# Mutating a minibinder against a Bacillus DUF4183 domain-containing protein

Target sequence: MALQLMKLAISAETTTDIDPDNITFFYVATTQIDGGSTTDIPATQFFQSDGTPATEFPGISDPLPNLYINGVLQMVGMYFIVASPIFPSGTNWSLQLNLPAGSDPILAGTPIILEFKEYTPSSATTVTS

Starting binder: SRHRQRQVQRQFMRTFRRFMRAARDYPNQQERARAALRKFRQATPGEQEEMAAMFQQSYRYFRRQVARARFERALVDLLQRGDYGGARRLAAQ

Folding the sequences together gives this model.
């Protein structure tokens, strides 16, 4: 006796969307930051856009985050997002400011804004039989 | 095993040398890498495997940041001199 094979007609369609989000962190300089200095500001010293304290940055991001000092966009070479701690505990990341020698200081009370962009792909698949 | 541990240590040292080259204009970044090396040398084999992987990711991210910084500086320099042909050639790379 031969087994009869039942054929299923199956089709699938996938739709993909990309939703950009800005993830913004706020820090207010507590002391003056002088030109020619390097200053590490851990993510935990920042506040999120909802006013709550930050616990971590999003980590390695693409595109790279933007830095605003007193509302002025900074060139990337003046700052880095660095691992903090490097090891062995988890990485919260830090903002490292590398102010050139001779630059004007960042006065206490100056707002510093770090903006990450996060793109979240979503997909929906419809199966029809 | 001793073979895997030596491979992890060689990988870390390759990444360290690459990081030091990428950070040649950033002394504080070089110091962070040296601190990472010191901690790596004091770590257990299991910790060393985790540290090597983490350091590789930190290097890749740092390299991207340096590449963008170099591009922005080069582009701004060309625009400030009025070398718009040079700026277009740079942006086309």
């Amino acid at each position: 006796m031969a087994l009869q094979l039942m054929k299923l007609a199956i089709s699938a369609e996938t739709t993909t969307d990309i939703d950009p989000d800005n993830i913004t962190f706020f820090y207010v300089a507590t002391t003056q930051i002088d030109g020619g200095s390097t200053t590490d500001i851990p993510a935990t010293q920042f506040f999120q856009s909802d006013g709550t304290p930050a616990t971590e940055f999003p980590g390695i991001s693409d595109p790279l985050p933007n830095l605003y000092i007193n509302g002025v966009l900074q060139m990337v070479g003046m700052y880095f997002i660095v691992a903090s701690p490097i090891f062995p505990s988890g990485t919260n990341w830090s903002l490292q400011l590398n102010l050139p020698a001779g630059s004007d200081p960042i006065l206490a009370g100056t707002p510093i804004i770090l903006e990450f962009k996060e793109y979240t792909p979503s997909s929906a698949t419809t199966v029809t039989s | 095993s001793r073979h895997r541990q030596r491979q992890v240590q060689r990988q870390f040292m390759r990444t360290f040398r690459r990081f030091m080259r990428a950070a040649r204009d950033y002394p504080n970044q070089q110091e962070r890498a040296r601190a990472a090396l010191r901690k790596f040398r004091q770590a257990t084999p299991g910790e060393q495997e985790e540290m090597a992987a983490m350091f590789q990711q930190s290097y890749r991210y740092f390299r991207r940041q340096v590449a963008r910084a170099r591009f922005e500086r080069a582009l701004v320099d060309l625009l400030q001199r009025g070398d718009y042909g040079g700026a277009r050639r740079l942006a086309a790379q």

All structures and outcomes here were computed, and none has been confirmed by experiment.

## 1. Y26A and Y61F

Binder Y26 rested on target F80, while binder Y61 packed against target I60, L64, I81 and W93 and hydrogen-bonded to S61. There was reason to expect weaker binding from this pair, and the starting design was kept. No reliable pose emerged. Losing the ring at 26, the hydroxyl at 61, or both could have been responsible.

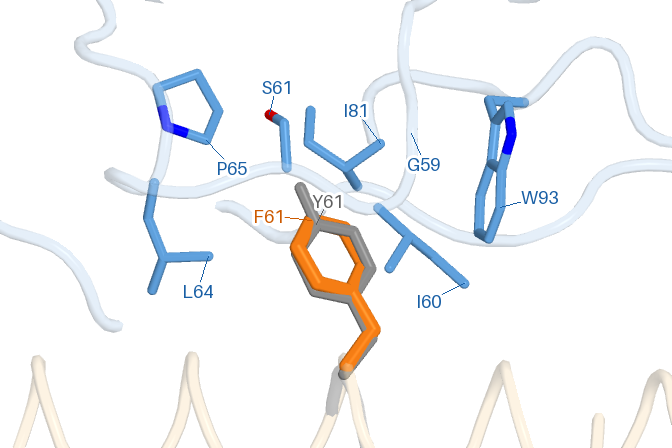
Y61F near target I60, S61, L64, I81 and W93, with the old side chain gray, the new one orange and target residues blue. These views use one predicted model apiece and draw its polar contacts as dashes; the description keeps to bonds found in a majority of the models.

## 2. M51F

Binder M51, in helix 3, lay against target F87. The variant was predicted to associate about as readily as the working design and was not adopted. The phenylalanine reached target P85 as well as F87, but hydrogen bonds to target A83 and S61 disappeared elsewhere, perhaps cancelling the benefit.

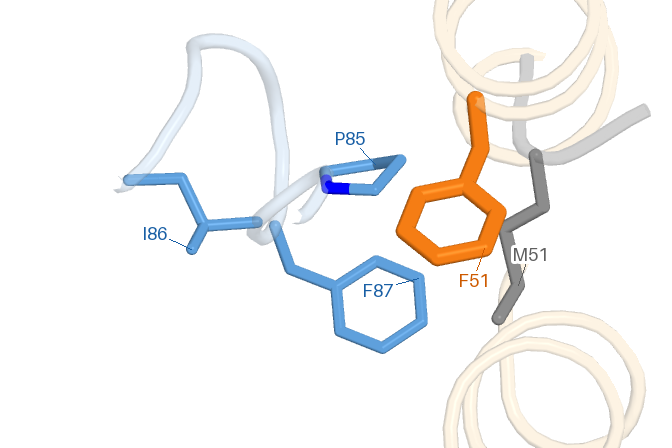
M51F beside target P85, I86 and F87.

## 3. S58V and E72M

Binder S58 grazed target A83 and W93, and binder E72 packed on target V76 and hydrogen-bonded to its backbone. The double mutant looked like an improvement in predicted binding and became the working design. Binder V58 and M54 now met target F87, while M72 only brushed target M75. Nonpolar side chains probably suited these greasy patches, though neither mutation was tested alone.

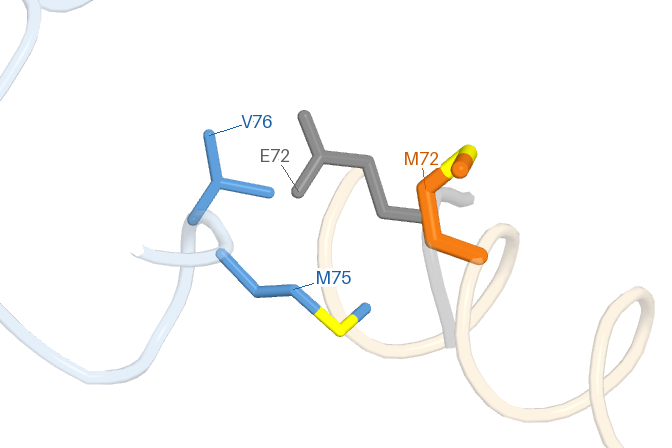
E72M beside target M75 and V76.

## 4. R32N

Binder R32, in helix 2, formed a salt bridge with target D40, packed on V82 and I86, and hydrogen-bonded to the A83 backbone. Predicted binding was greatly diminished, with no dependable pose. Asparagine, short and neutral, presumably could replace neither the charge nor the reach of arginine.

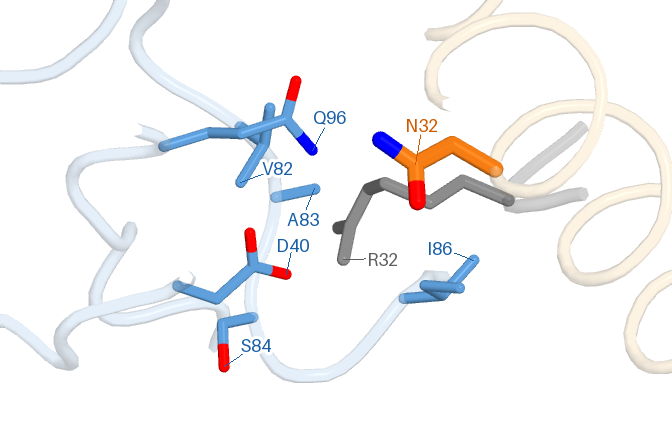
R32N with target D40, V82, A83 and I86.

## 5. Q65M

Binder Q65 packed against target L64 and F80. There was reason to expect much weaker binding with methionine, and the complex could not be modelled with confidence. In the starting design this glutamine had hydrogen-bonded to the target I81 backbone, suggesting that the site needed a polar tip despite its hydrophobic surroundings.

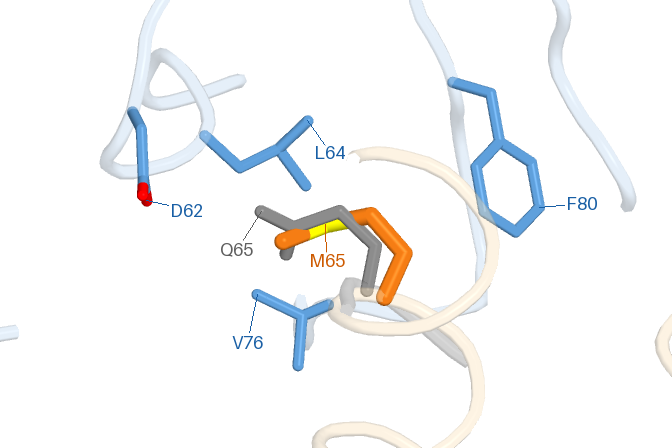
Q65M near target L64, V76 and F80.

## 6. Q29F and Y61L

Binder Q29 hydrogen-bonded to target Q96, and binder Y61 packed on target I60, L64 and I81, bonding to the I81 backbone. This variant was predicted to associate far less readily, and its placement was uncertain. Both mutations removed hydrogen-bonding groups, so either could have done the damage.

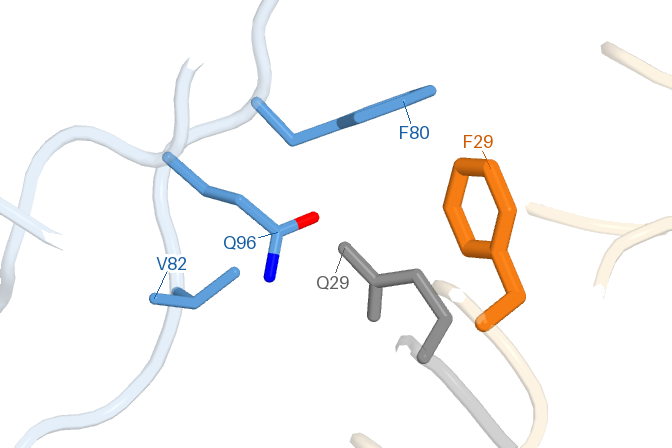
Q29F near target F80, V82 and Q96.

## 7. E50Y

Binder E50 had no consistent contact with the target. In the prediction, tyrosine looked like a large step backward, leaving no trustworthy pose. The contacts offered no explanation.

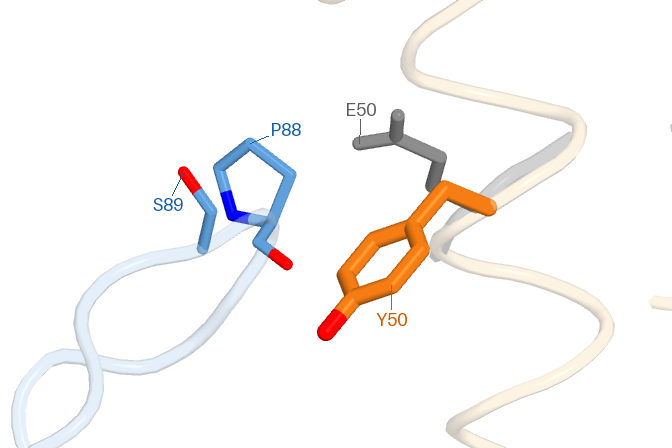
E50Y near target P88 and S89.

## 8. K39E

Binder K39 packed on target I86 and hydrogen-bonded to its backbone. Predicted binding was enhanced, and K39E joined the working design. The glutamate lay against target F87, and binder M54 gained contact with target S89. No salt bridge to the target appeared, so the acid may instead have eased charge repulsion within the binder's arginine-rich helix 2.

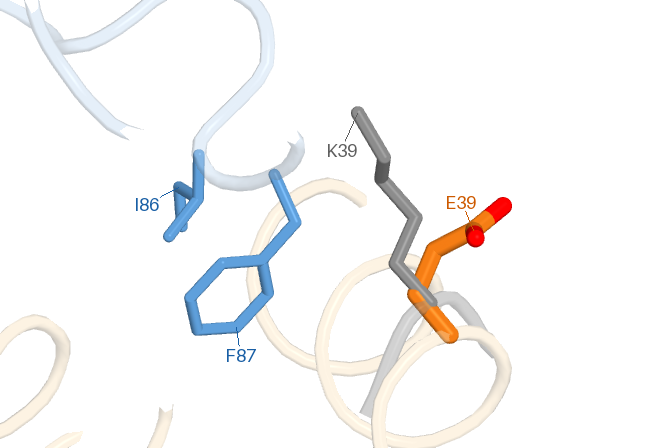
K39E beside target I86 and F87.

## 9. Q29R and M72E

Binder Q29 still bonded to target Q96, and binder M72, here reverted to glutamate, had settled against target V76. There was reason to expect far weaker binding, and no convincing pose was found. Glutamate at 72 had been compatible with the starting complex, which cast suspicion on Q29R without isolating it.

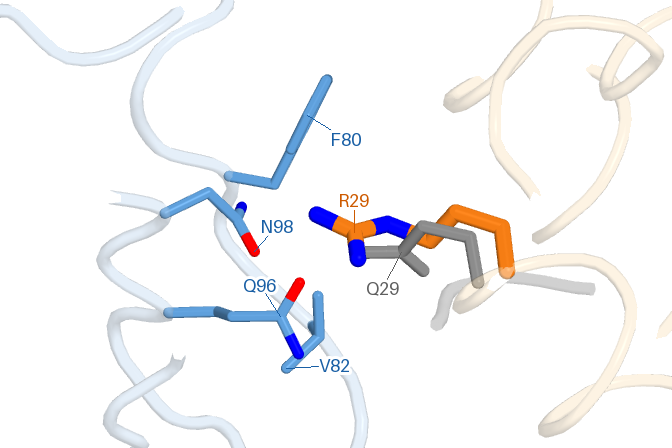
Q29R near target F80, V82, Q96 and N98.

## 10. F62S

Binder F62 packed against target F80. The serine variant was predicted to associate more readily and became the working design. S62 made no lasting target contact, but binder Q29 now packed on target F80, binder N28 bonded to target T38 instead of Q96, and binder E39 reached target P85. Removing the ring may have let helix 2 settle more favorably, although binder F12 and A36 lost touch with target F87.

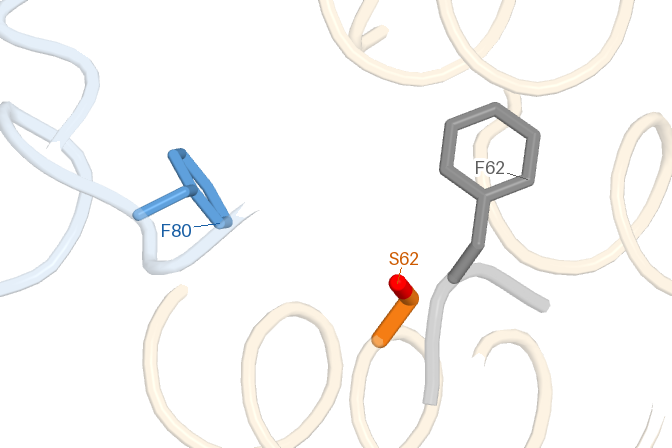
F62S beside target F80.

## 11. F12M and L79F

Binder F12, in helix 1, only skimmed target I86, and binder L79 had no regular target contact. The mutant looked like a major setback for predicted binding. Neither new residue engaged the target, and binder R64 even gained a bond to the target S61 backbone. The contacts did not explain the loss; disturbed packing within the binder was one possibility.

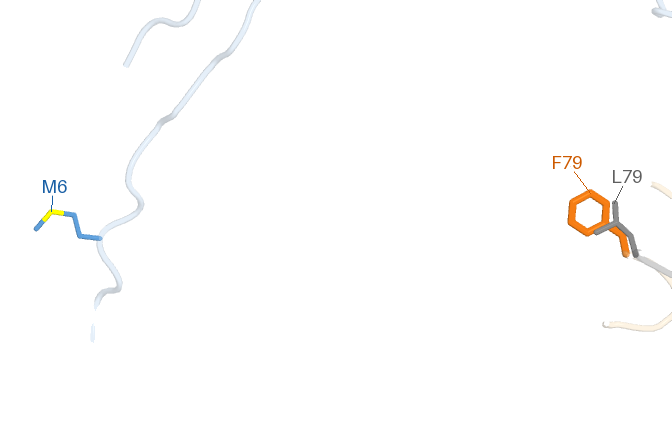
L79F with target M6.

## 12. Q65H and R68M

Binder Q65 packed on target F80 and I81 and bonded to the I81 backbone. Binder R68 lay across target L64 and V76, hydrogen-bonding to Y79 and the P65 backbone. Predicted binding was sharply diminished. The binder took a different pose, with H65 on target I113 and M68 on target F26. Disrupting those polar anchors probably cost it the original site.

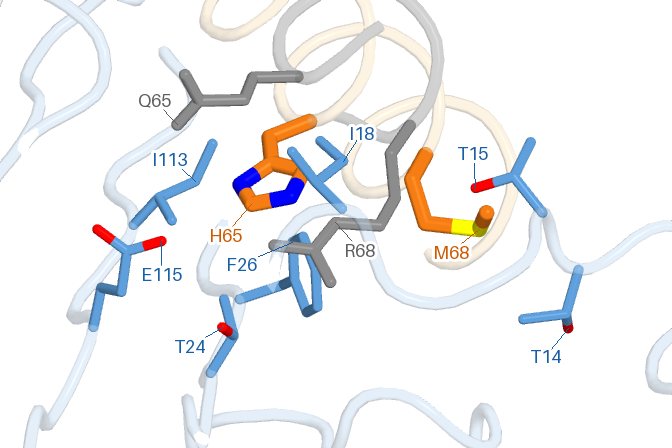
Q65H and R68M with target residues including T24, F26, I113 and E115.

## 13. A35F and E39R

Binder A35 made no persistent target contact, while binder E39 packed on target P85 and bonded to the I86 backbone. There was reason to expect much weaker binding. The pose shifted, leaving F35 just brushing target V72 and R39 without a steady partner. Added bulk, the restored positive charge, or both may have dislodged helix 2.

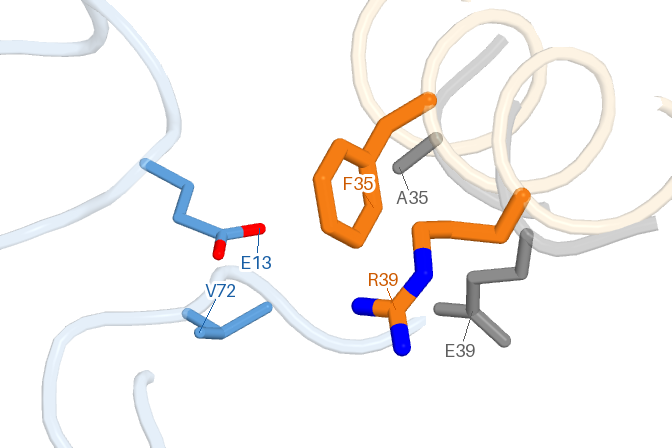
A35F and E39R with target E13 and V72.

## 14. Q29K

Binder Q29 now both packed on target F80 and bonded to Q96. The lysine variant was predicted to associate far less readily and had no reliable pose. This single mutation suggested that the site favored a neutral amide, able to donate and accept hydrogen bonds, consistent with the earlier phenylalanine and arginine variants.

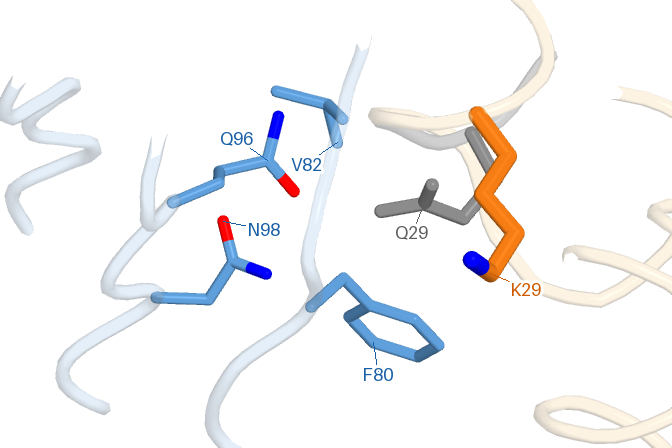
Q29K near target F80, V82, Q96 and N98.

## 15. R68L

Binder R68 spanned target L64 and V76 and bonded to Y79 and the P65 backbone. Leucine looked like a big step backward in predicted binding, and the binder could not be placed with certainty. Like methionine before it, leucine offered nonpolar surface but no side-chain hydrogen bonds, so arginine's polar head probably mattered.

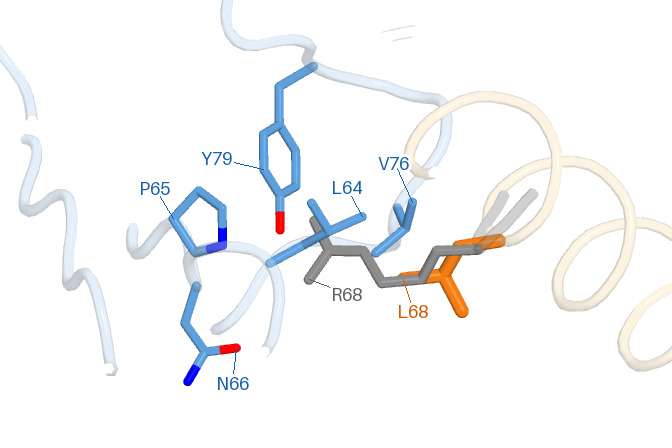
R68L near target L64, P65, V76 and Y79.

## 16. Q57G

Binder Q57 packed against target I60. Predicted binding was greatly diminished. Glycine hardly reached I60, binder E39 lost target P85 and I86, and binder V58 lost target W93, although binder Q65 gained target L64. Glycine may have loosened helix 3, spreading the effect beyond one contact.

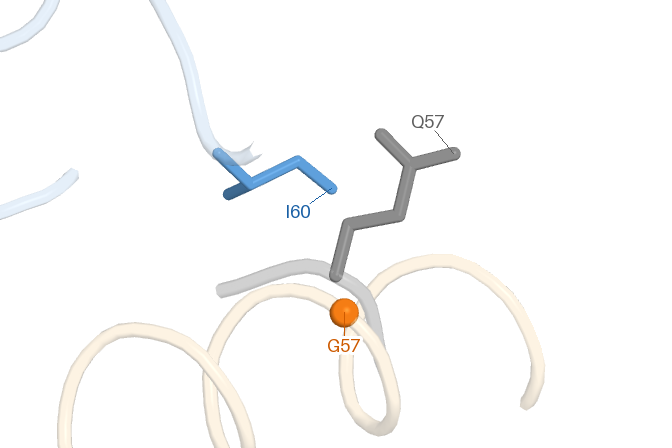
Q57G beside target I60.

## The final design

The best design came from variant 10 and carried K39E, S58V, F62S and E72M. Its interface was modelled with confidence, and its predicted binding was far better than that of the starting design.

Final binder: SRHRQRQVQRQFMRTFRRFMRAARDYPNQQERARAALREFRQATPGEQEEMAAMFQQVYRYSRRQVARARFMRALVDLLQRGDYGGARRLAAQ

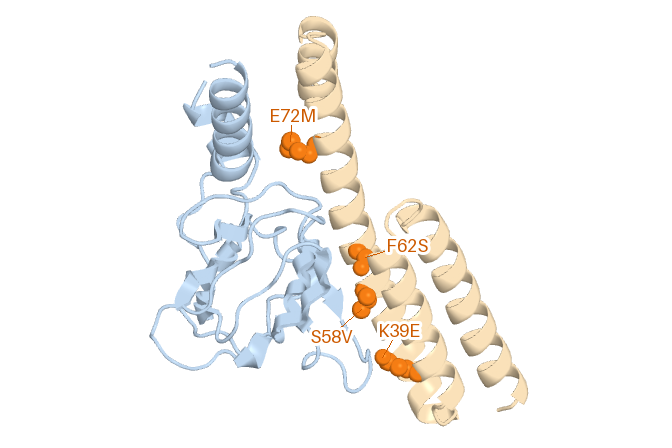
The whole final complex, with the target pale blue, the binder pale orange and the side chains that differ from the start as orange spheres.

## What this target wants

The predictions favored long polar side chains that both packed and bonded: binder R32 at target D40 and V82, Q29 at target F80 and Q96, Q65 at the target I81 backbone, and R68 at target P65 and Y79. Binder Q57 also mattered, next to target I60.

Between these anchors, the favored design covered hydrophobic target surface, with binder Y61 on I60, L64, I81 and W93, and binder M51, or equally phenylalanine, on F87. Binder V58 on target A83 and W93 and binder M72 on target M75 and V76 were supported only as a pair. Glutamate was preferred to lysine at binder position 39, and small serine to phenylalanine at 62.

The predictions argued against making the polar anchors hydrophobic, putting a positive charge at binder position 29, shortening 32, or placing glycine at 57 or tyrosine at 50. Even binder residues with little target contact were not safe to change freely.